# Reshaping a Nanobody Against a Flavodoxin-like Protein

The target is a flavodoxin-like domain-containing protein from Atribacterota.

Target sequence: MRVAFVYLGKDKALQQSTRYMINAFEKSGHTVKAIEIEDVSSPINLRPYDVIFIGASVVSAFGGKISPEVVNFLKGVAGMEGKKTVAYVRPSLFGTDKALRRLMANMESSGAFVTDFQAIKSDRDAQLLLERQLKKG

Starting nanobody, numbered sequentially along the chain: QVKLQESGGGLVQPGGSLRLSCASSVPISSFNVMGWYRQAPGKQRELVAGIATRRATYYADSVKGRFTISRDDAKNTVFLQMNSLTTEDTAVYYCNAEKFVGFRREDYWGQGTQVTVSS

Backbone model:
């Protein structure tokens, strides 16, 4: 598969979890593209990819607000319509559920088909997501 | 207890059509995502088509333009219309439903229905 990970690079915990997952996909023989949202200066087209992982940070303690950079990226991205996608977040103390729902709603507004989601606090959480994605197809 | 029951599989000639049904023992509006997976002998299981409660649909590239997923909430049933079938579509087709509960997901699977495309 051709896999894209789109994530907020300035969040180091999210970046580390993303790299863990990228390495696992590459070791499984997949082609992986890492896209740090901070490095995107013009709209990109994600149509060439078979599955797209979107990673966000929870930026409020209670309200489940997600990184505005991710929301803005999703408003401008091309190639998401009917695309198989996976949502993940670095959790907060509270509001992780709301944040996941908001991220998925923004992805769906771009036309994506969201198949899975995960709050990722540690490599164990990333591994649970990977096991589902590699097994389920 | 959630139960999903597939029907509509069988033997069909290349170029033919089949319509698969997945009946749910609970309202399908209670799921976030439903879909059809298939597994051919010696191959990995793959998502063929999906439909979200909020109307997004997904089709694998190999079936786009030939297959159509739809839902009938009143009948608690999801359908897969399969047209222009080829031998490469021969597989067991499984119905799947996902329910998002907080930050967890619950998966439900049917038992599968065989589709065989042969001359």
């Amino acid at each position: 598969m051709r896999v894209a990970f789109v994530y907020l690079g300035k969040d180091k915990a999210l970046q580390q979890s993303t790299r863990y997952m990228i390495n696992a996909f590459e070791k499984s023989g997949h082609t992986v593209k890492a896209i740090e949202i901070e490095d995107v200066s013009s709209p990109i087209n994600l149509r060439p990819y078979d599955v797209i992982f979107i990673g966000a940070s929870v930026v409020s303690a209670f309200g489940g607000k997600i990184s505005p950079e991710v929301v803005n990226f999703l408003k401008g991205v091309a190639g998401m319509e009917g695309k198989k996608t996976v949502a993940y977040v670095r959790p907060s103390l509270f509001g992780t559920d709301k944040a996941l729902r908001r991220l998925m709603a923004n992805m769906e507004s771009s036309g994506a088909f969201v198949t899975d989601f995960q709050a990722i606090k540690s490599d164990r959480d990333a591994q649970l997501l990977l096991e589902r994605q590699l097994k389920k197809g | 207890q959630v139960k999903l029951q597939e029907s509509g599989g069988g033997l069909v000639q290349p170029g033919g059509s089949l319509r698969l049904s997945c009946a749910s023992s609970v309202p399908i509006s209670s799921f976030n995502v439903m879909g059809w997976y298939r597994q051919a002998p010696g191959k990995q299981r793959e998502l063929v088509a999906g439909i979200a409660t909020r109307r997004a649909t997904y089709y694998a590239d190999s079936v786009k333009g030939r297959f159509t997923i739809s839902r009938d909430d009143a009948k608690n049933t999801v359908f897969l219309q399969m047209n222009s079938l080829t031998t490469e579509d021969t597989a067991v087709y499984y119905c799947n439903a996902e329910k998002f509960v907080g930050f967890r997901r619950e998966d439900y699977w049917g038992q599968g229905t065989q589709v065989t495309v042969s001359s």

Every structure and binding change here is a computer prediction, not a measurement.

## 1. F100G

Is there any binding benefit from F100G? None: it is a predicted liability. In the starting design, our first reference, F100 of CDR3 rests against target M104 and F117. With glycine, no reliable pose emerges, suggesting that this hydrophobic patch needs a side chain to cover it. We keep F100.

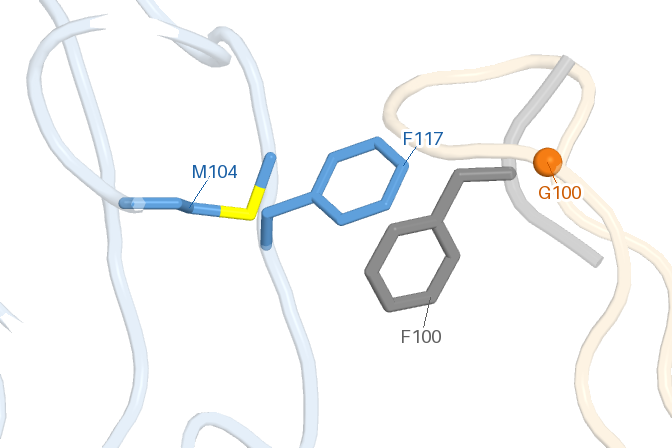
F100G overlaid on the earlier pose near target M104 and F117, with the old side chain gray, the new residue orange and target residues blue. Here and below, any dashes link polar atoms that lie close in one sampled model; the description keeps to bonds found in a majority of the models.

## 2. E98K

Could E98K cost the binder some of its grip? No, the predicted grip tightens. This CDR3 charge reversal gives up a salt bridge to target K136, and the lysine lies against target F117 instead.

The pose shifts too. Binder N32 reaches target F117, and binder F100 reaches target T96 and D97. Binder Y37 loses its hold on target K136, while binder D61 escapes the like charge of target D50. The gain may come from this overall reseating. The mutant becomes the reference.

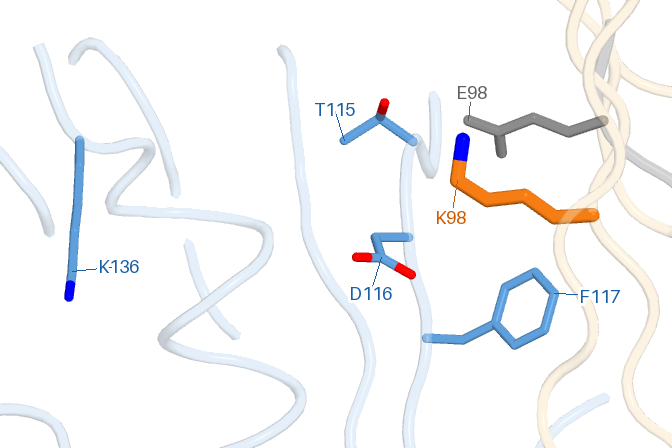
E98K with target T115, D116, F117 and K136.

## 3. I51F and K99T

How does predicted affinity change with I51F and K99T? It falls. Before and after, CDR2 position 51 only grazes target F113, and CDR3 position 99 only grazes target F117. Binder V33 trades target F113 for F117, and binder A56 meets target E108. These contacts offer no clear explanation, and we cannot blame either substitution alone. Both are dropped.

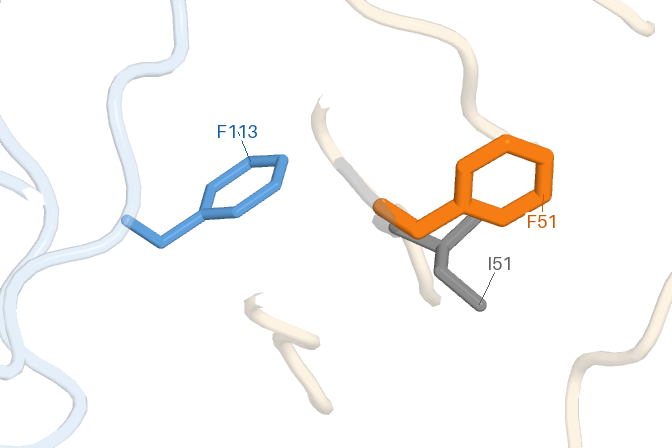
I51F beside target F113.

## 4. G50Y

Suppose we swap in G50Y: is that an upgrade? No, it is a large predicted downgrade. G50 in CDR2 hardly reaches target F113, and the tyrosine mutant yields no dependable pose. What looks like spare room may be too tight for a ring. Glycine stays.

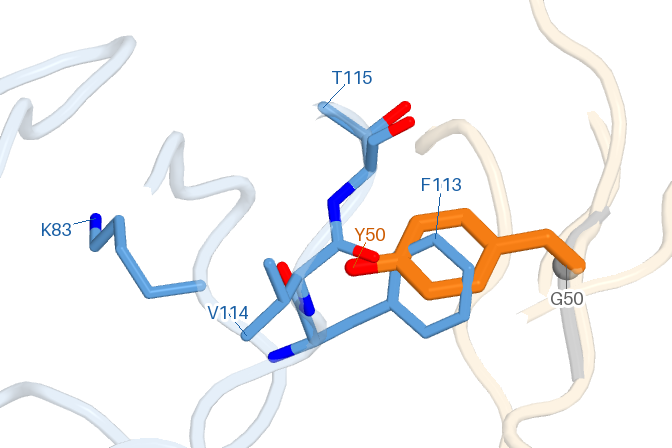
G50Y overlaid on the earlier pose near target K83, F113, V114 and T115.

## 5. F100L

Does F100L make the binder stick better? Yes, it improves predicted binding. The phenylalanine touches target T96, D97, L100, F117 and A119. Leucine lets go of T96 and A119 but adds target R101, through both packing and a backbone hydrogen bond. Binder N32 also gains target M104.

Recall the glycine here. Leucine keeps a hydrophobic side chain, and its smaller, branched shape probably fits the helix better than the ring does. We carry it forward.

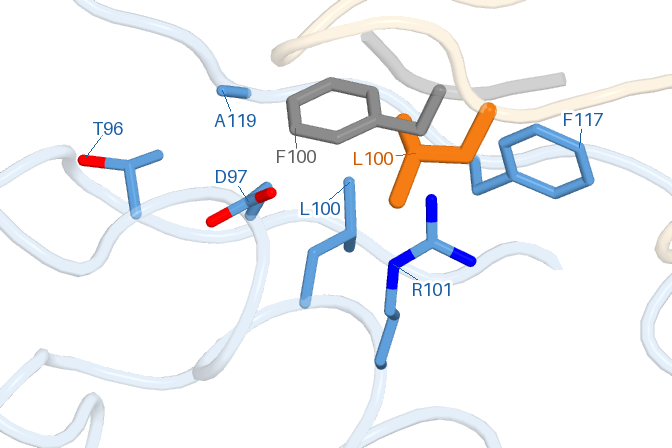
F100L among target T96, D97, L100, R101, F117 and A119.

## 6. F103Y

Where does F103Y stand against the reference? About level in predicted binding. This CDR3 ring keeps target A119 and exchanges T96 for K121, while binder N32 loses target M104. The added hydroxyl finds no hydrogen bond across the interface, which may be why it earns nothing. The reference stands.

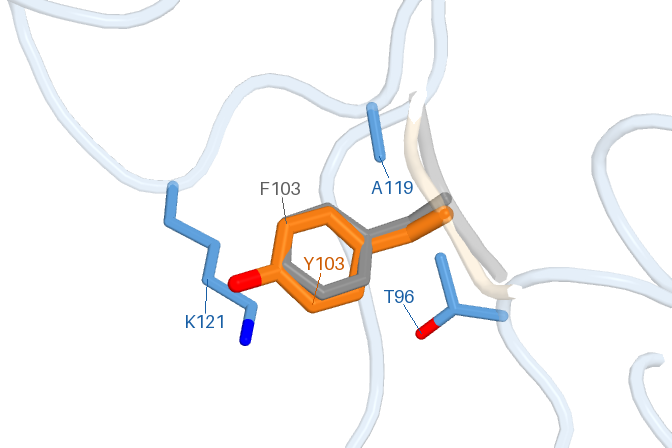
F103Y near target T96, A119 and K121.

## 7. G50E and Y58N

Do G50E and Y58N bring any binding benefit? No, the pair is a predicted liability. Binder E50 and A52 now press against target F113. However, shortening Y58 in CDR2 loses target K84, leaving only F113, and binder K98 loses target F117. Putting a charge beside an aromatic ring could hurt, as could removing the tyrosine's broad surface. We keep neither.

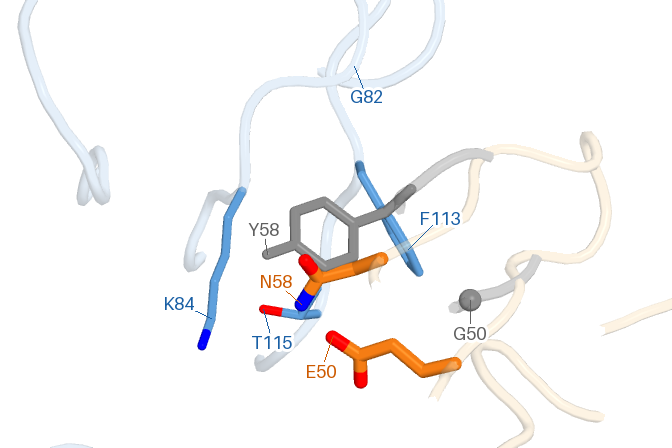
Y58N and G50E with target G82, K84, F113 and T115.

## 8. A56K

Could A56K weaken the binder's hold? Yes, the modelled grip loosens. A56 in CDR2 just brushes target A112 and F113. Lysine forms a salt bridge with target E81 and touches G111, but binder F103 loses target A119. Perhaps the bridge does not repay the cost of pinning down a long, flexible side chain. Alanine stays.

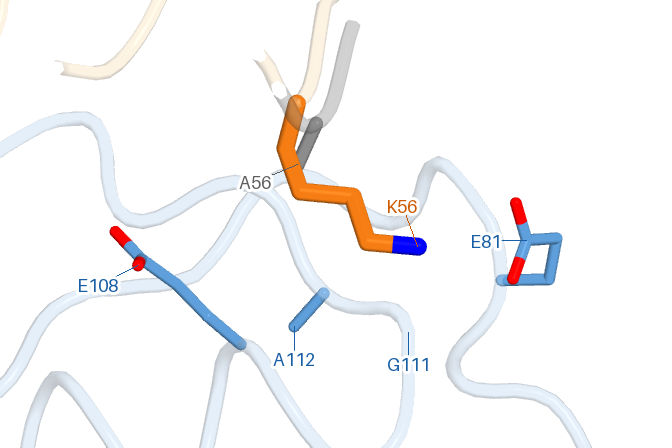
A56K with target E81, E108, G111 and A112.

## 9. K99R

What happens to predicted affinity with K99R? It rises. Both side chains are positive, and both merely skim target F117. Binder F103 loses its packing against target A119, as does binder R105 against target D116, so the contacts do not explain the gain. R99 joins the reference.

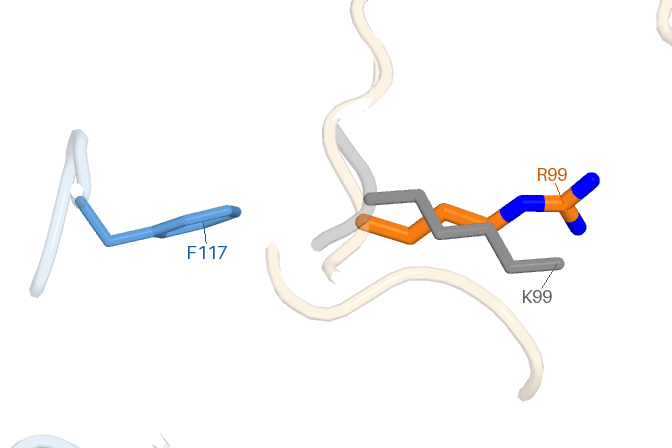
K99R beside target F117.

## 10. Y58R

Would swapping in Y58R be an upgrade? No, it is a predicted downgrade. Arginine retains target K84 and F113 and adds a hydrogen bond to the backbone of target G82. Binder F103 and R105 regain their packing, and F103 forms a backbone hydrogen bond with target A119, but binder K98 loses target F117.

Why might the extra contacts not pay? A neutral ring plausibly suits a lysine and a phenylalanine better than another positive charge does. We keep Y58.

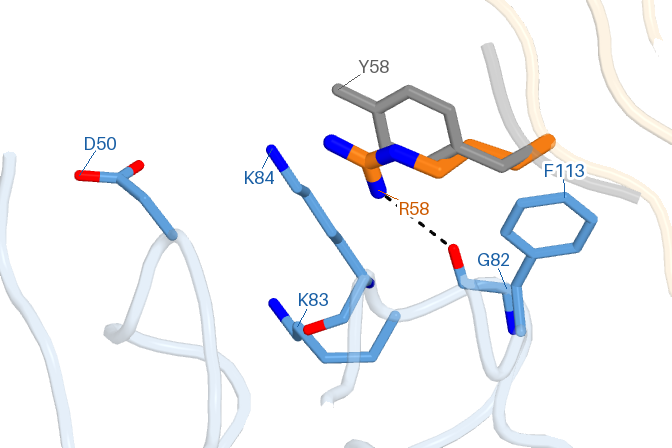
Y58R with target D50, G82, K83, K84 and F113.

## 11. A52G and F103G

Do A52G and F103G help the binder stick? Yes, predicted binding improves. Position 52 in CDR2 stays at the fringe of target E108 and F113. F103 had only faint contact with target T96, D97 and K121, whereas G103 uses its backbone to hydrogen-bond to target D97 and to the backbone of A119. Binder R54 gains packing on target A105 and a backbone hydrogen bond to E108, which binder A56 now touches too.

Removing side chains may let both loops settle closer, though we cannot divide the credit. Both glycines are carried forward.

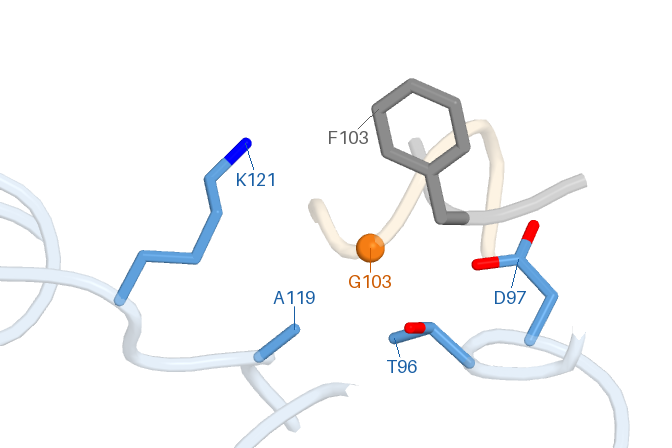
F103G with target T96, D97, A119 and K121.

## 12. R54L

Where does R54L place relative to the reference? Roughly level, by prediction. In CDR2, leucine preserves the packing on target A105 and E108 and the backbone hydrogen bond to E108, and binder T53 adds a backbone bond to that glutamate. The positive charge therefore seems dispensable in this pose. With no clear gain, R54 stays.

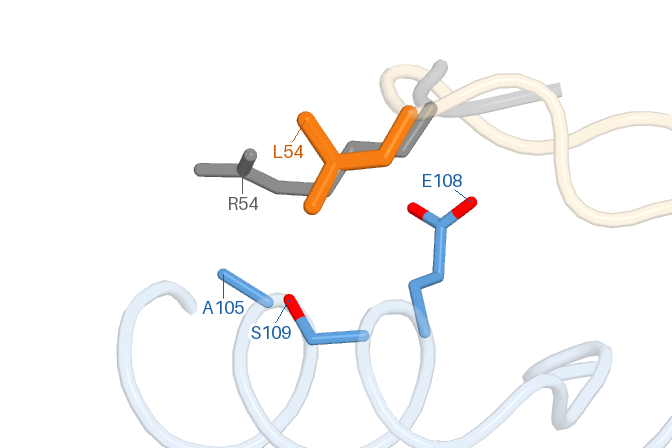
R54L beside target A105, E108 and S109.

## 13. G50F and L100P

Is anything gained from G50F with L100P? No, together they are a predicted liability. Binder F50 leans on target F113, and binder P100 keeps the leucine's partners while adding target M104. Binder S30 and N32 hydrogen-bond to target R101, but N32 loses target F117. Crowding at position 50 would fit the earlier mutants, although proline may also constrain CDR3. Both are dropped.

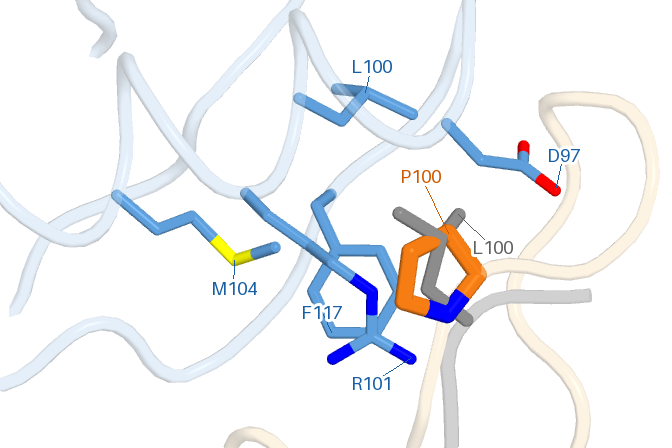
L100P among target D97, L100, R101, M104 and F117.

## 14. G50Y and G102D

Could G50Y with G102D cost the binder grip? Yes, the predicted grip loosens sharply. Binder Y50 lies against target F113 and T115. In CDR3, D102 keeps the backbone hydrogen bond to target D97 but brings a negative charge close to it. Binder N32 loses target M104, and binder R54 loses target A105 and its backbone bond to E108.

G50Y alone was already very damaging in an earlier design, so charge repulsion is only a possible extra cost. Neither substitution is kept.

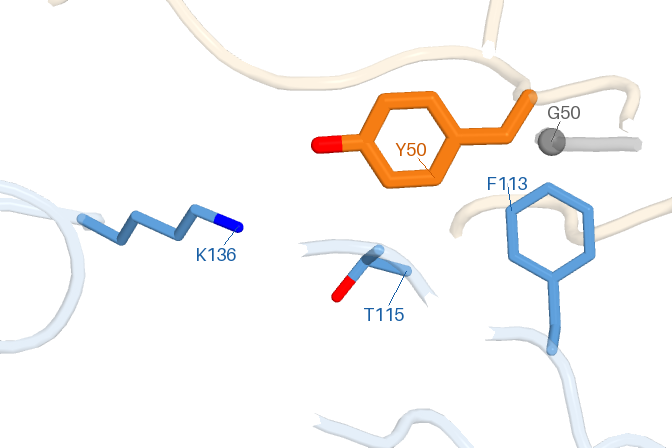
G50Y with target F113, T115 and K136.

## 15. V33S and G102T

How does predicted affinity respond to V33S and G102T? It holds about steady. Serine in CDR1 still touches target F113, and threonine preserves the backbone hydrogen bond to target D97, though binder R104 loses target L128. Small neutral residues appear tolerable, at least as this pair. The reference is unchanged.

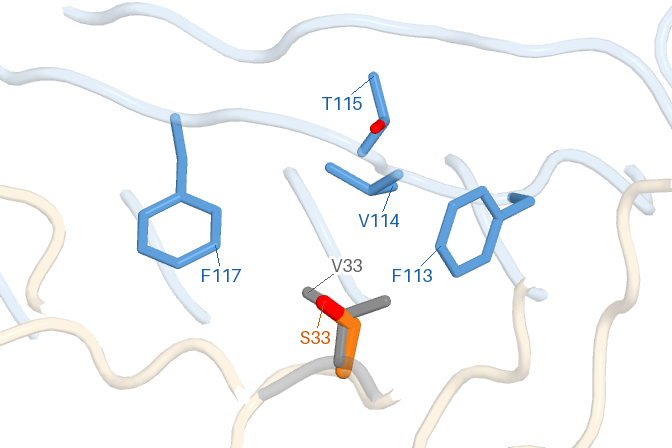
V33S near target F113, V114, T115 and F117.

## What does this target want?

The best design is the mutant from trial 11, carrying A52G, E98K, K99R, F100L and F103G. Its interface is confidently modelled, and it is predicted to bind far better than the start.

Final sequence: QVKLQESGGGLVQPGGSLRLSCASSVPISSFNVMGWYRQAPGKQRELVAGIGTRRATYYADSVKGRFTISRDDAKNTVFLQMNSLTTEDTAVYYCNAKRLVGGRREDYWGQGTQVTVSS

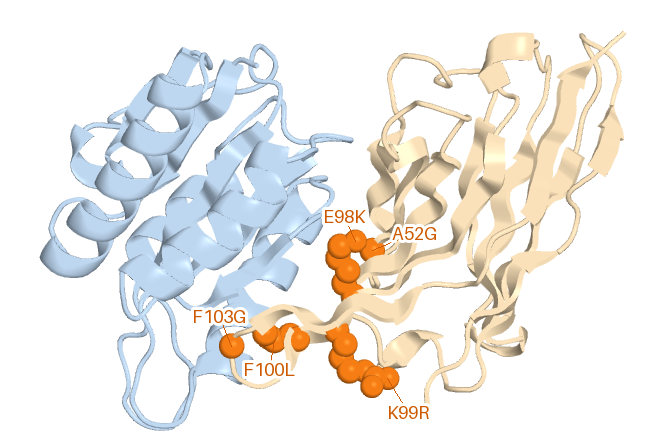
The final complex, with the target pale blue, the binder pale orange and side chains that differ from the start as orange spheres.

The predictions favor covering the hydrophobic surface around target L100, M104 and F117, using binder N32, a lysine at 98 and a leucine at 100. Beside it, target F113 rests against binder V33 and Y58, where tyrosine fares better than the alternatives tried. Arginine is preferred at binder 99, for reasons the contacts leave open.

Around this core, the predictions favor close backbone approaches. Binder G102 and G103 bond to target D97, and G103 also to A119, with glycines at 52 and 103 supported only as a pair. Binder T53, R54 and A56 meet target E108, and position 54 accepts either arginine or leucine. Binder R104 and R105 form salt bridges to target D125 and D116, respectively, although neither was varied.

Above all, the predictions favor leaving binder 50 as glycine, since every mutant that enlarges it falls behind. They also argue against glycine at 100, lysine at 56, arginine at 58 and, tentatively, an acid at 102. A new salt bridge or extra contact helps only if the rest of the interface still fits.